The target is a UspA (universal stress protein A) domain-containing protein from Actinomycetes. The site spans strands, helices and loops, and mixes many charged side chains with a few hydrophobic ones.

Target sequence: MASGGRQVIVVGVDGSAASEDALRWAARQAGLTGAGLRVVTAWRLPVMYGYPPDYSGAGYQDRARAALDAAIGRVLGPAPRPSVDARVEEGHPAQVLLAAARGADLLVVGSRGHGAFTGMLLGSTARHCVDHAPCPVLVVPPGTAS

The binder is an antibody Fv with a heavy chain (HC) and a light chain (LC), each numbered sequentially rather than by an antibody scheme.

Starting design: VH: QVQLQESGPGLVKPSETLSLTCTVSGFSVSGLSWHWVRQAPGKGLEWLGVIGSDGQTNYNTPFTSRLTISVDTSKNQFSLKLSSVTAADTAVYYCARLYDSAFGHWGQGTLVTVSS VL: EIVLTQSPDFQSVTPKEKVTITCRASQSVYSNLHWYQQKPDQSPKLLIKHASTSVSGIPSRFSGSGSGTDFTLTINSLEAEDAATYYCQQGSGSVRTFGQGTKLEIK

Here is the predicted structure of the unmutated complex.
């Protein structure tokens, strides 16, 4: 018995060129399949060591949301997109993505090559997602989306 | 689906420490943030505090000296301790998680009565 | 601390009527304002997030509007099952706060 419901594709965005390539791939796939697109960015509560840092978790959250909206605008254009569900969550990037991917049909992440050679292993977020995701994972290498 | 379940003693004597645990089902407690909210009988909702992904905490102002929120990754749980309780701390206690900045996930709540 | 003041505290309502509940913040919370429904002996349920964004599984008769300091929750054709207490909540400040609640009862 099929639900007949629309599929959901989740993509992680962190402001890097690789993550924006992943977003472009995910959006193209969502368009081809009629799937909904969930775009997720992680942010972190500041750590206190006797001094208050930026004094509001909402300040970090609001900035993360603005950055996410800007990335969506750069990659997908400025027009409103009712099928795009943009979310910001506090947590380690991989854990935020795994939580967001629960019940989803596909998780899309960019690979990370920071401090690595060409052809090196996946970045830590992508690697953790591949190992633990509750759905299939698509890893988008840098420069492959056009 | 994330499931949250509060547990702990339903009765606590004045001046003692109220201690509750929230068991997380469906994925890891590690690397995410977790909240406690309470509601005194017949009253509104009151946010108590949060523990963030790296163990950093932020507590509502009246509770900064009495409240401790912690995570136990081996049991996939997070916990609340509220010291020096009085009758005013009688409430239903909820564990909760944010979903896109709003509380989208709630435990069923557990009543804690502070009485001698 | 950001204080949220709801109005009214209580309202007796007739099915099919349009019901409006307001929430006023003591300082701007931008759009970081959320609405919850709580029925007796139940956990709160998220109705509207970010002032006006719908939540999956919530009937379309529930809608939200506003930004900054003045917010409104609207129930466009009240049903008997909507008898509950409604709370607004802000996440913009360093401390998250709830409004005092608005109880709706059916006449």
């Amino acid at each position: 018995m099929a639900s007949g419901g629309r599929q959901v594709i989740v993509v992680g965005v962190d402001g890097s060129a690789a993550s924006e390539d992943a977003l472009r791939w995910a959006a193209r796939q969502a368009g081809l399949t009629g799937a909904g697109l969930r775009v997720v960015t992680a942010w972190r509560l500041p750590v206190m060591y006797g001094y208050p840092p930026d004094y509001s978790g909402a300040g970090y959250q609001d900035r993360a949301r603005a950055a996410l909206d800007a990335a969506i605008g750069r990659v997908l254009g400025p027009a409103p997109r009712p099928s795009v569900d943009a979310r910001v969550e506090e947590g380690h990037p991989a854990q935020v993505l795994l939580a967001a991917a629960r019940g989803a049909d596909l998780l899309v992440v960019g690979s990370r090559g920071h401090g690595a050679f060409t052809g090196m292993l996946l970045g830590s977020t992508a690697r953790h997602c591949v190992d633990h995701a509750p759905c299939p994972v698509l890893v988008v290498p840098p420069g492959t989306a056009s | 689906q994330v499931q949250l379940q509060e547990s702990g003693p339903g009765l606590v004597k004045p001046s003692e420490t109220l201690s509750l645990t929230c068991t997380v089902s469906g994925f890891s407690v590690s690397g995410l943030s977790w909240h406690w909210v309470r509601q005194a009988p017949g009253k509104g909702l009151e946010w108590l505090g949060v523990i963030g992904s790296d163990g950093q905490t932020n507590y509502n102002t009246p509770f900064t000296s009495r409240l401790t929120i912690s995570v136990d990754t081996s049991k996939n749980q997070f916990s609340l301790k509220l010291s020096s309780v009085t009758a005013a701390d009688t409430a239903v206690y909820y564990c909760a998680r944010l979903y896109d900045s709003a509380f989208g996930h709630w435990g069923q709540g557990t009543l804690v009565t502070v009485s001698s | 601390e950001i204080v949220l003041t709801q109005s009214p505290d209580f309202q007796s309502v007739t099915p099919k009527e349009k019901v409006t509940i307001t929430c006023r913040a003591s300082q701007s919370v931008y759009s970081n304002l959320h609405w919850y429904q709580q029925k007796p002996d139940q956990s709160p349920k998220l109705l509207i997030k970010h002032a006006s964004t719908s939540v999956s599984g919530i009937p379309s008769r529930f809608s939200g509007s506003g930004s900054g300091t003045d917010f409104t929750l609207t129930i466009n054709s009240l049903e008997a099952e909507d008898a509950a207490t409604y709370y607004c909540q802000q996440g913009s400040g360093s401390v998250r706060t709830f409004g005092q609640g608005t109880k709706l009862e059916i006449k």

All structures and binding outcomes here come from computer prediction, and none from experiment. Each variant is built on the best design so far and compared with it.

## HC D54G

HC Asp54, in CDR-H2, forms a salt bridge with target Arg44 and a hydrogen bond with target His92. What happens when glycine replaces it?

Prediction: The substitution is expected to hurt. The variant cannot be placed reliably on the target, so blaming the missing carboxylate is an inference.

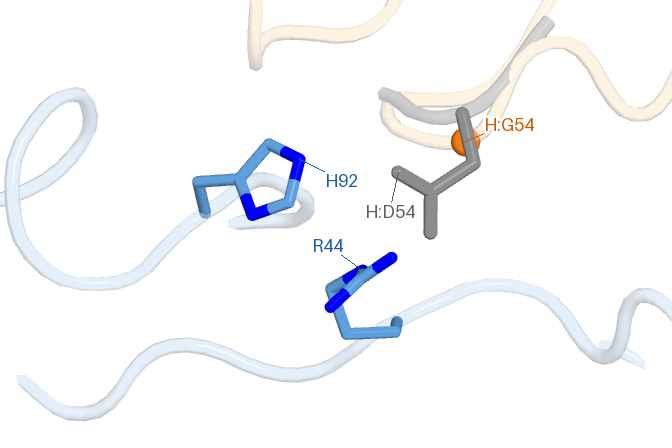
HC D54G, with the old side chain in gray, the new residue in orange, and target Arg44 and His92 in blue. These views use one predicted model apiece and draw its polar contacts as dashes; a bond that most other predictions lack is treated as absent in the text.

## HC S33H

HC Ser33, in CDR-H1, rests against target Glu90 and hydrogen-bonds to it. How does histidine fare here?

Prediction: It is computed to be strongly unfavorable. No trustworthy binding geometry emerges, though the ring is plausibly too large for a space that suits a hydroxyl.

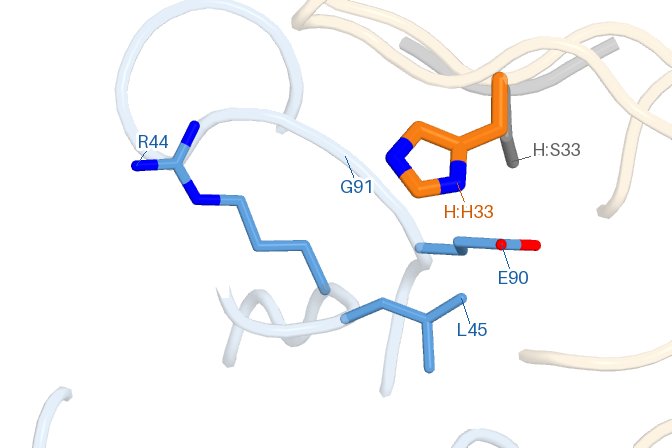
HC S33H with target Arg44, Leu45, Glu90 and Gly91.

## LC S31K

LC Ser31, in CDR-L1, has no persistent contact with the target. What does lysine do there?

Prediction: It is predicted to stabilize the complex and is carried forward. Lysine finds no lasting partner either, and HC Arg97 loses its salt bridge to target Glu89, so the contacts leave the gain unexplained.

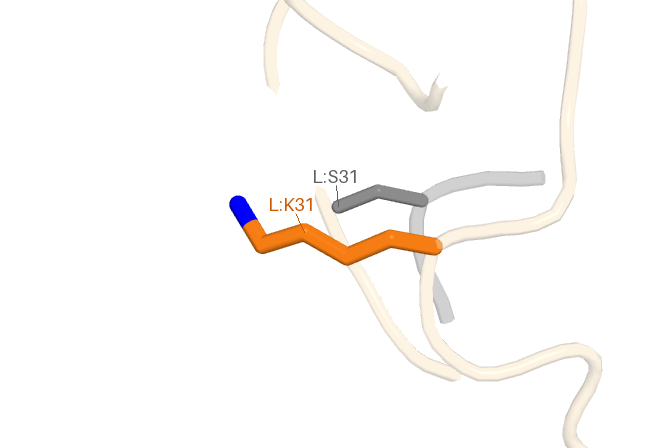
LC S31K, with no target residue near enough to show.

## HC S53G

HC Ser53, in CDR-H2, hydrogen-bonds to target Arg44 and Glu90 and lies against Gly91 and His92. What follows from removing its side chain?

Prediction: Computed binding is about the same, so serine stays. Glycine's backbone hydrogen-bonds to target Glu90 and His92, while LC Ser92 and Arg96 gain hydrogen bonds to target Asp62 and Gln61, respectively. These may offset the missing hydroxyl.

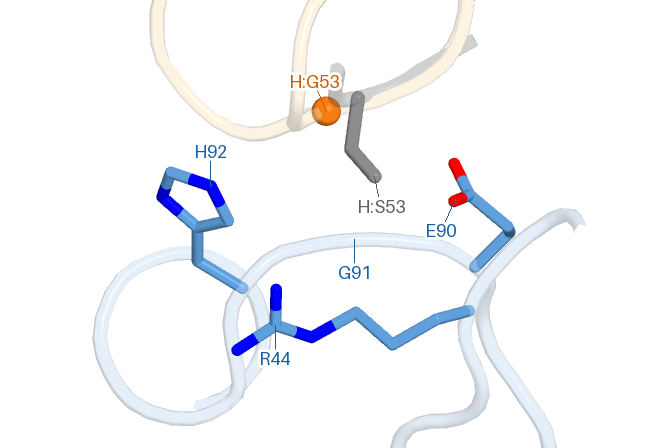
HC S53G with target Arg44, Glu90, Gly91 and His92.

## HC G52L

HC Gly52, in CDR-H2, only grazes target Leu45 and Glu90. What if it becomes leucine?

Prediction: This is predicted to destabilize the complex. Leucine presses against both residues, but HC Asp54 loses its bonds to target Arg44 and His92, and HC Phe27 leaves target Arg102. Those losses probably outweigh the added packing.

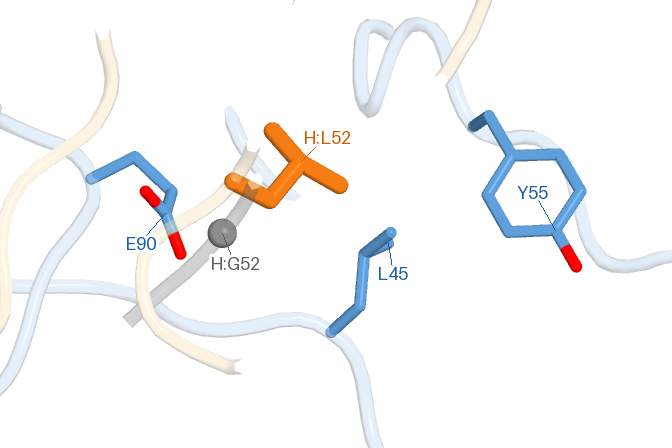
HC G52L with target Leu45, Tyr55 and Glu90.

## LC Y30K

LC Tyr30, in CDR-L1, makes slight contact with target Asp62, on a helix. How does lysine compare?

Prediction: Lysine is expected to help, and it joins LC S31K in the best design so far. It forms a salt bridge with target Asp62, and the backbone of LC Gly93 gains a hydrogen bond to target Ser56. Pairing opposite charges is the likely benefit.

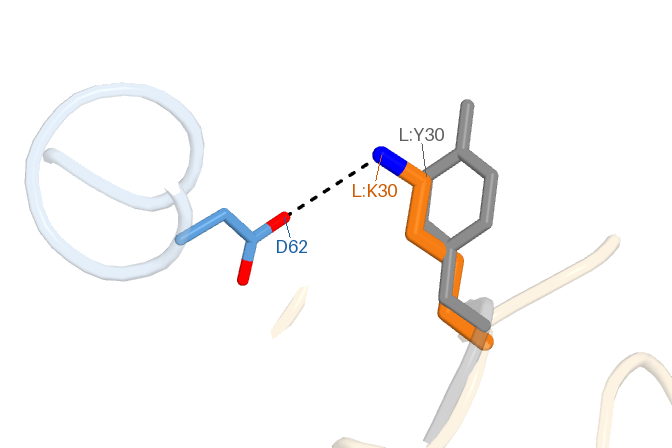
LC Y30K with target Asp62.

## HC S30G

HC Ser30, in CDR-H1, lightly brushes target Gln95. Does glycine make a difference?

Prediction: The substitution is computed to be neutral and is not kept. Glycine meets target Gln95 just as faintly, suggesting that the hydroxyl contributes little.

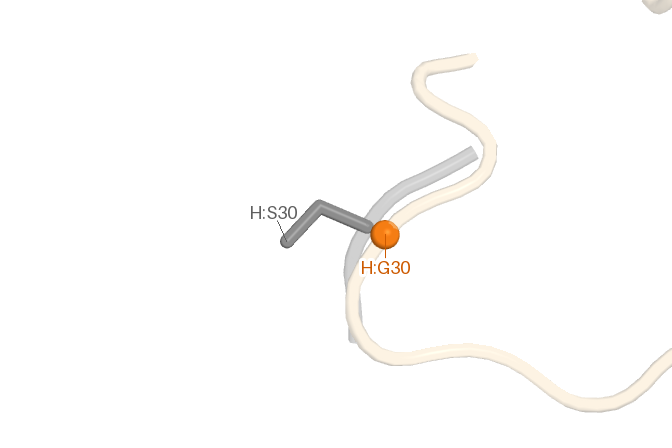
HC S30G, with no target residue near enough to show.

## LC G91A

LC Gly91, in CDR-L3, just reaches target Ala58. What does alanine's added methyl group do?

Prediction: Little change is expected, and glycine remains. Alanine skims target Ala58 and Gln61, while HC Phe27 loses its packing against target Arg102. The methyl seems to fit without burying much surface.

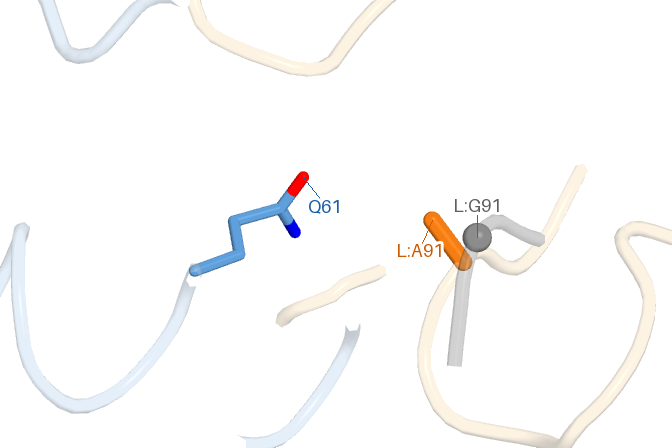
LC G91A with target Gln61.

## HC S33T

HC Ser33 still hydrogen-bonds to target Glu90. What is the effect of threonine?

Prediction: Modelled binding holds level, so serine is retained. Threonine makes the same bond, although the backbone of HC Ser53 loses its own to target Glu90. A small side chain bearing a hydroxyl appears sufficient.

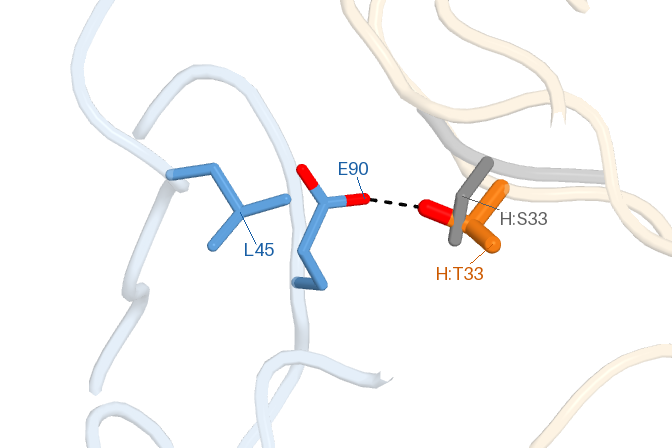
HC S33T with target Leu45 and Glu90.

## HC G52F

HC Gly52 has only marginal contact with target Leu45 and Glu90. How does phenylalanine do in its place?

Prediction: It is computed to be about neutral and is not adopted. The ring lies against both residues, and LC Lys49 gains a salt bridge to target Asp85. Meanwhile, HC Ser33 loses its bond to target Glu90, and LC Lys30 and Asn32 lose theirs to target Asp62. Gains and losses may cancel, and size alone cannot explain the leucine result.

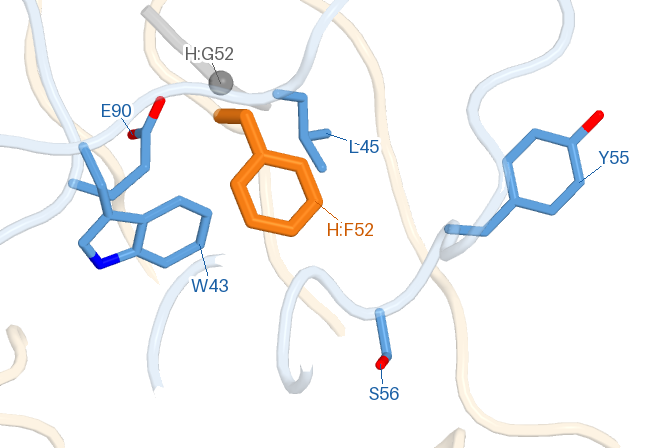
HC G52F with target Trp43, Leu45, Tyr55, Ser56 and Glu90.

## HC S53P

HC Ser53 now hydrogen-bonds to target Glu90 through both backbone and side chain, and sits against Gly91. What happens with proline?

Prediction: Proline is predicted to stabilize the complex and is kept alongside the two lysines. It gives up those bonds but nestles against target Glu90, Gly91 and His92, and HC Asp54 gains packing against that histidine. A closer fit and a stiffer loop may both contribute.

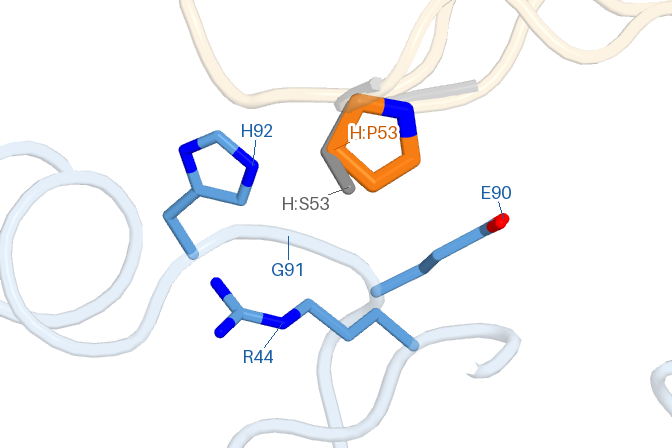
HC S53P with target Arg44, Glu90, Gly91 and His92.

## LC S94T

LC Ser94, in CDR-L3, has a glancing contact with target Ser56. What comes of a switch to threonine?

Prediction: It is expected neither to help nor to hurt, and serine stays. The contact remains faint, so the extra methyl probably finds little to cover.

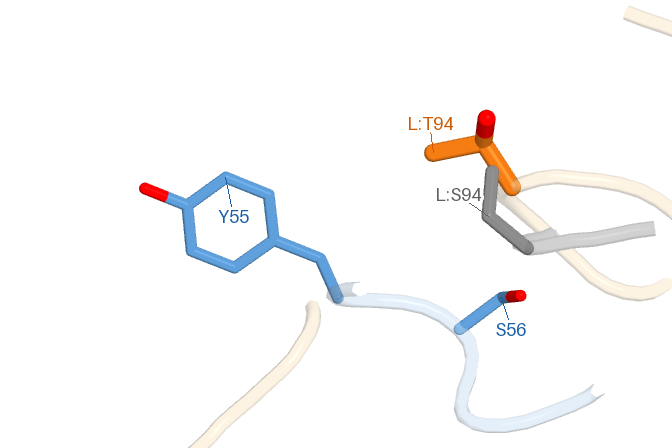
LC S94T with target Tyr55 and Ser56.

## HC Y99N

HC Tyr99, in CDR-H3, lies against target Arg87, on a strand, and hydrogen-bonds to it. How does asparagine perform?

Prediction: The substitution is computed to be unfavorable. Asparagine keeps a hydrogen bond but loses the packing, and the positive LC Lys49 now sits near target Arg87. HC Pro53 also loses its packing against target His92, and LC Asn32 its bond to target Asp62. The aromatic ring likely matters as a broad surface for the arginine.

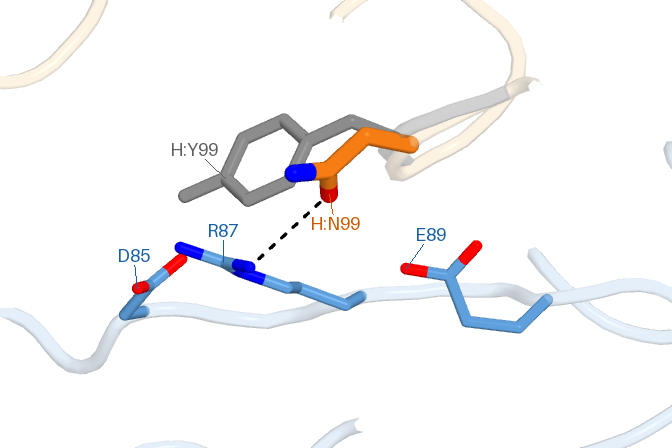
HC Y99N with target Asp85, Arg87 and Glu89.

## LC S94A

LC Ser94 scarcely meets target Ser56. What if alanine takes its place, removing the hydroxyl?

Prediction: Computed binding is essentially unchanged, and serine again stays. Alanine makes the same light contact, which suggests that this position is peripheral.

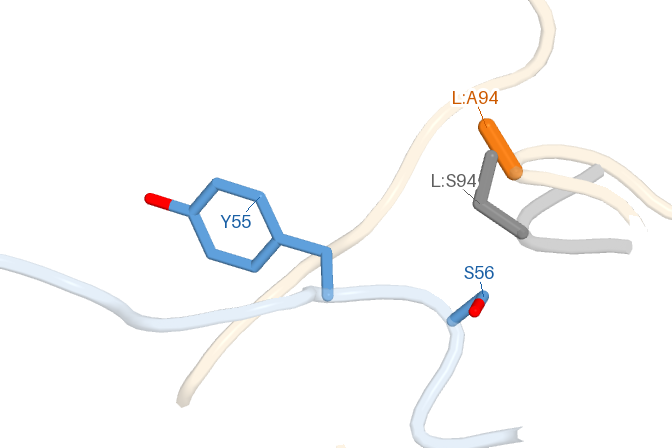
LC S94A with target Tyr55 and Ser56.

## HC G26A

HC Gly26, in CDR-H1, hydrogen-bonds through its backbone to target Arg102. What does alanine bring?

Prediction: No clear change is expected, so glycine is kept. Alanine rests against target Arg102 instead of bonding to it, apparently an even trade.

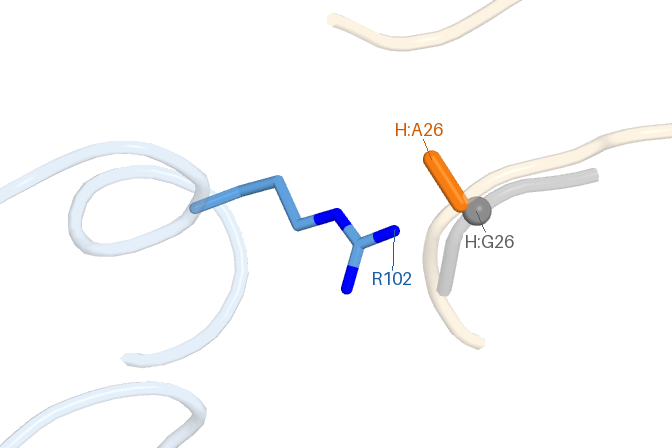
HC G26A with target Arg102.

## HC G31H

HC Gly31, in CDR-H1, shares a backbone-to-backbone hydrogen bond with target His92. How does the complex respond when this glycine becomes histidine?

Prediction: The substitution is predicted to destabilize the complex severely. The new histidine holds no consistent contact, HC Pro53 loses its packing against target His92, and LC Lys30 loses its salt bridge to target Asp62. A bulky side chain probably prevents the close backbone approach and shifts the binder.

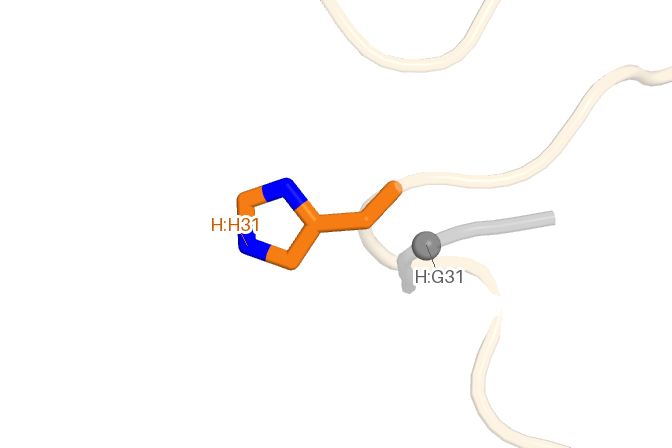
HC G31H, with the old binder overlaid on the new pose and no target residue near enough to show.

## The resulting design

The best design overall carries HC S53P and LC Y30K/S31K. It is predicted to bind far better than the starting design, and its interface is modelled with confidence.

Final design: VH: QVQLQESGPGLVKPSETLSLTCTVSGFSVSGLSWHWVRQAPGKGLEWLGVIGPDGQTNYNTPFTSRLTISVDTSKNQFSLKLSSVTAADTAVYYCARLYDSAFGHWGQGTLVTVSS VL: EIVLTQSPDFQSVTPKEKVTITCRASQSVKKNLHWYQQKPDQSPKLLIKHASTSVSGIPSRFSGSGSGTDFTLTINSLEAEDAATYYCQQGSGSVRTFGQGTKLEIK

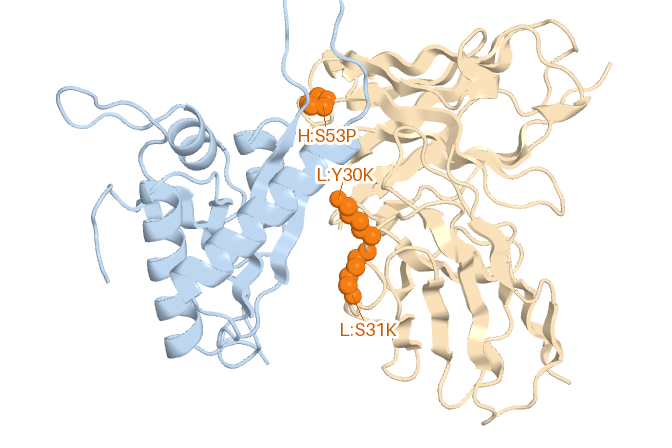
The whole complex, with the target in pale blue, the binder in pale orange, and HC S53P and LC Y30K/S31K as orange spheres.

## What this target wants

The predictions favor a close fit around target Glu90, Gly91 and His92: glycine at HC 31, serine or threonine at HC 33, proline at HC 53 and aspartate at HC 54. They also favor aromatic HC Tyr99 against target Arg87. Its neighbor HC Asp100 forms a salt bridge with target Arg65, though no variant tests its importance.

On the light chain, the predictions favor lysine at LC 30, facing target Asp62, and at LC 31, for reasons the contacts do not reveal. HC 26, HC 30, LC 91 and LC 94 tolerate the small residues tried, without computed gain.

Above all, the predictions argue against histidine at HC 31 or HC 33, and also against glycine at HC 54, asparagine at HC 99 and leucine at HC 52. Added packing at HC 52 comes with lost bonds elsewhere in both variants, so a new contact is best judged by its effect on the whole interface.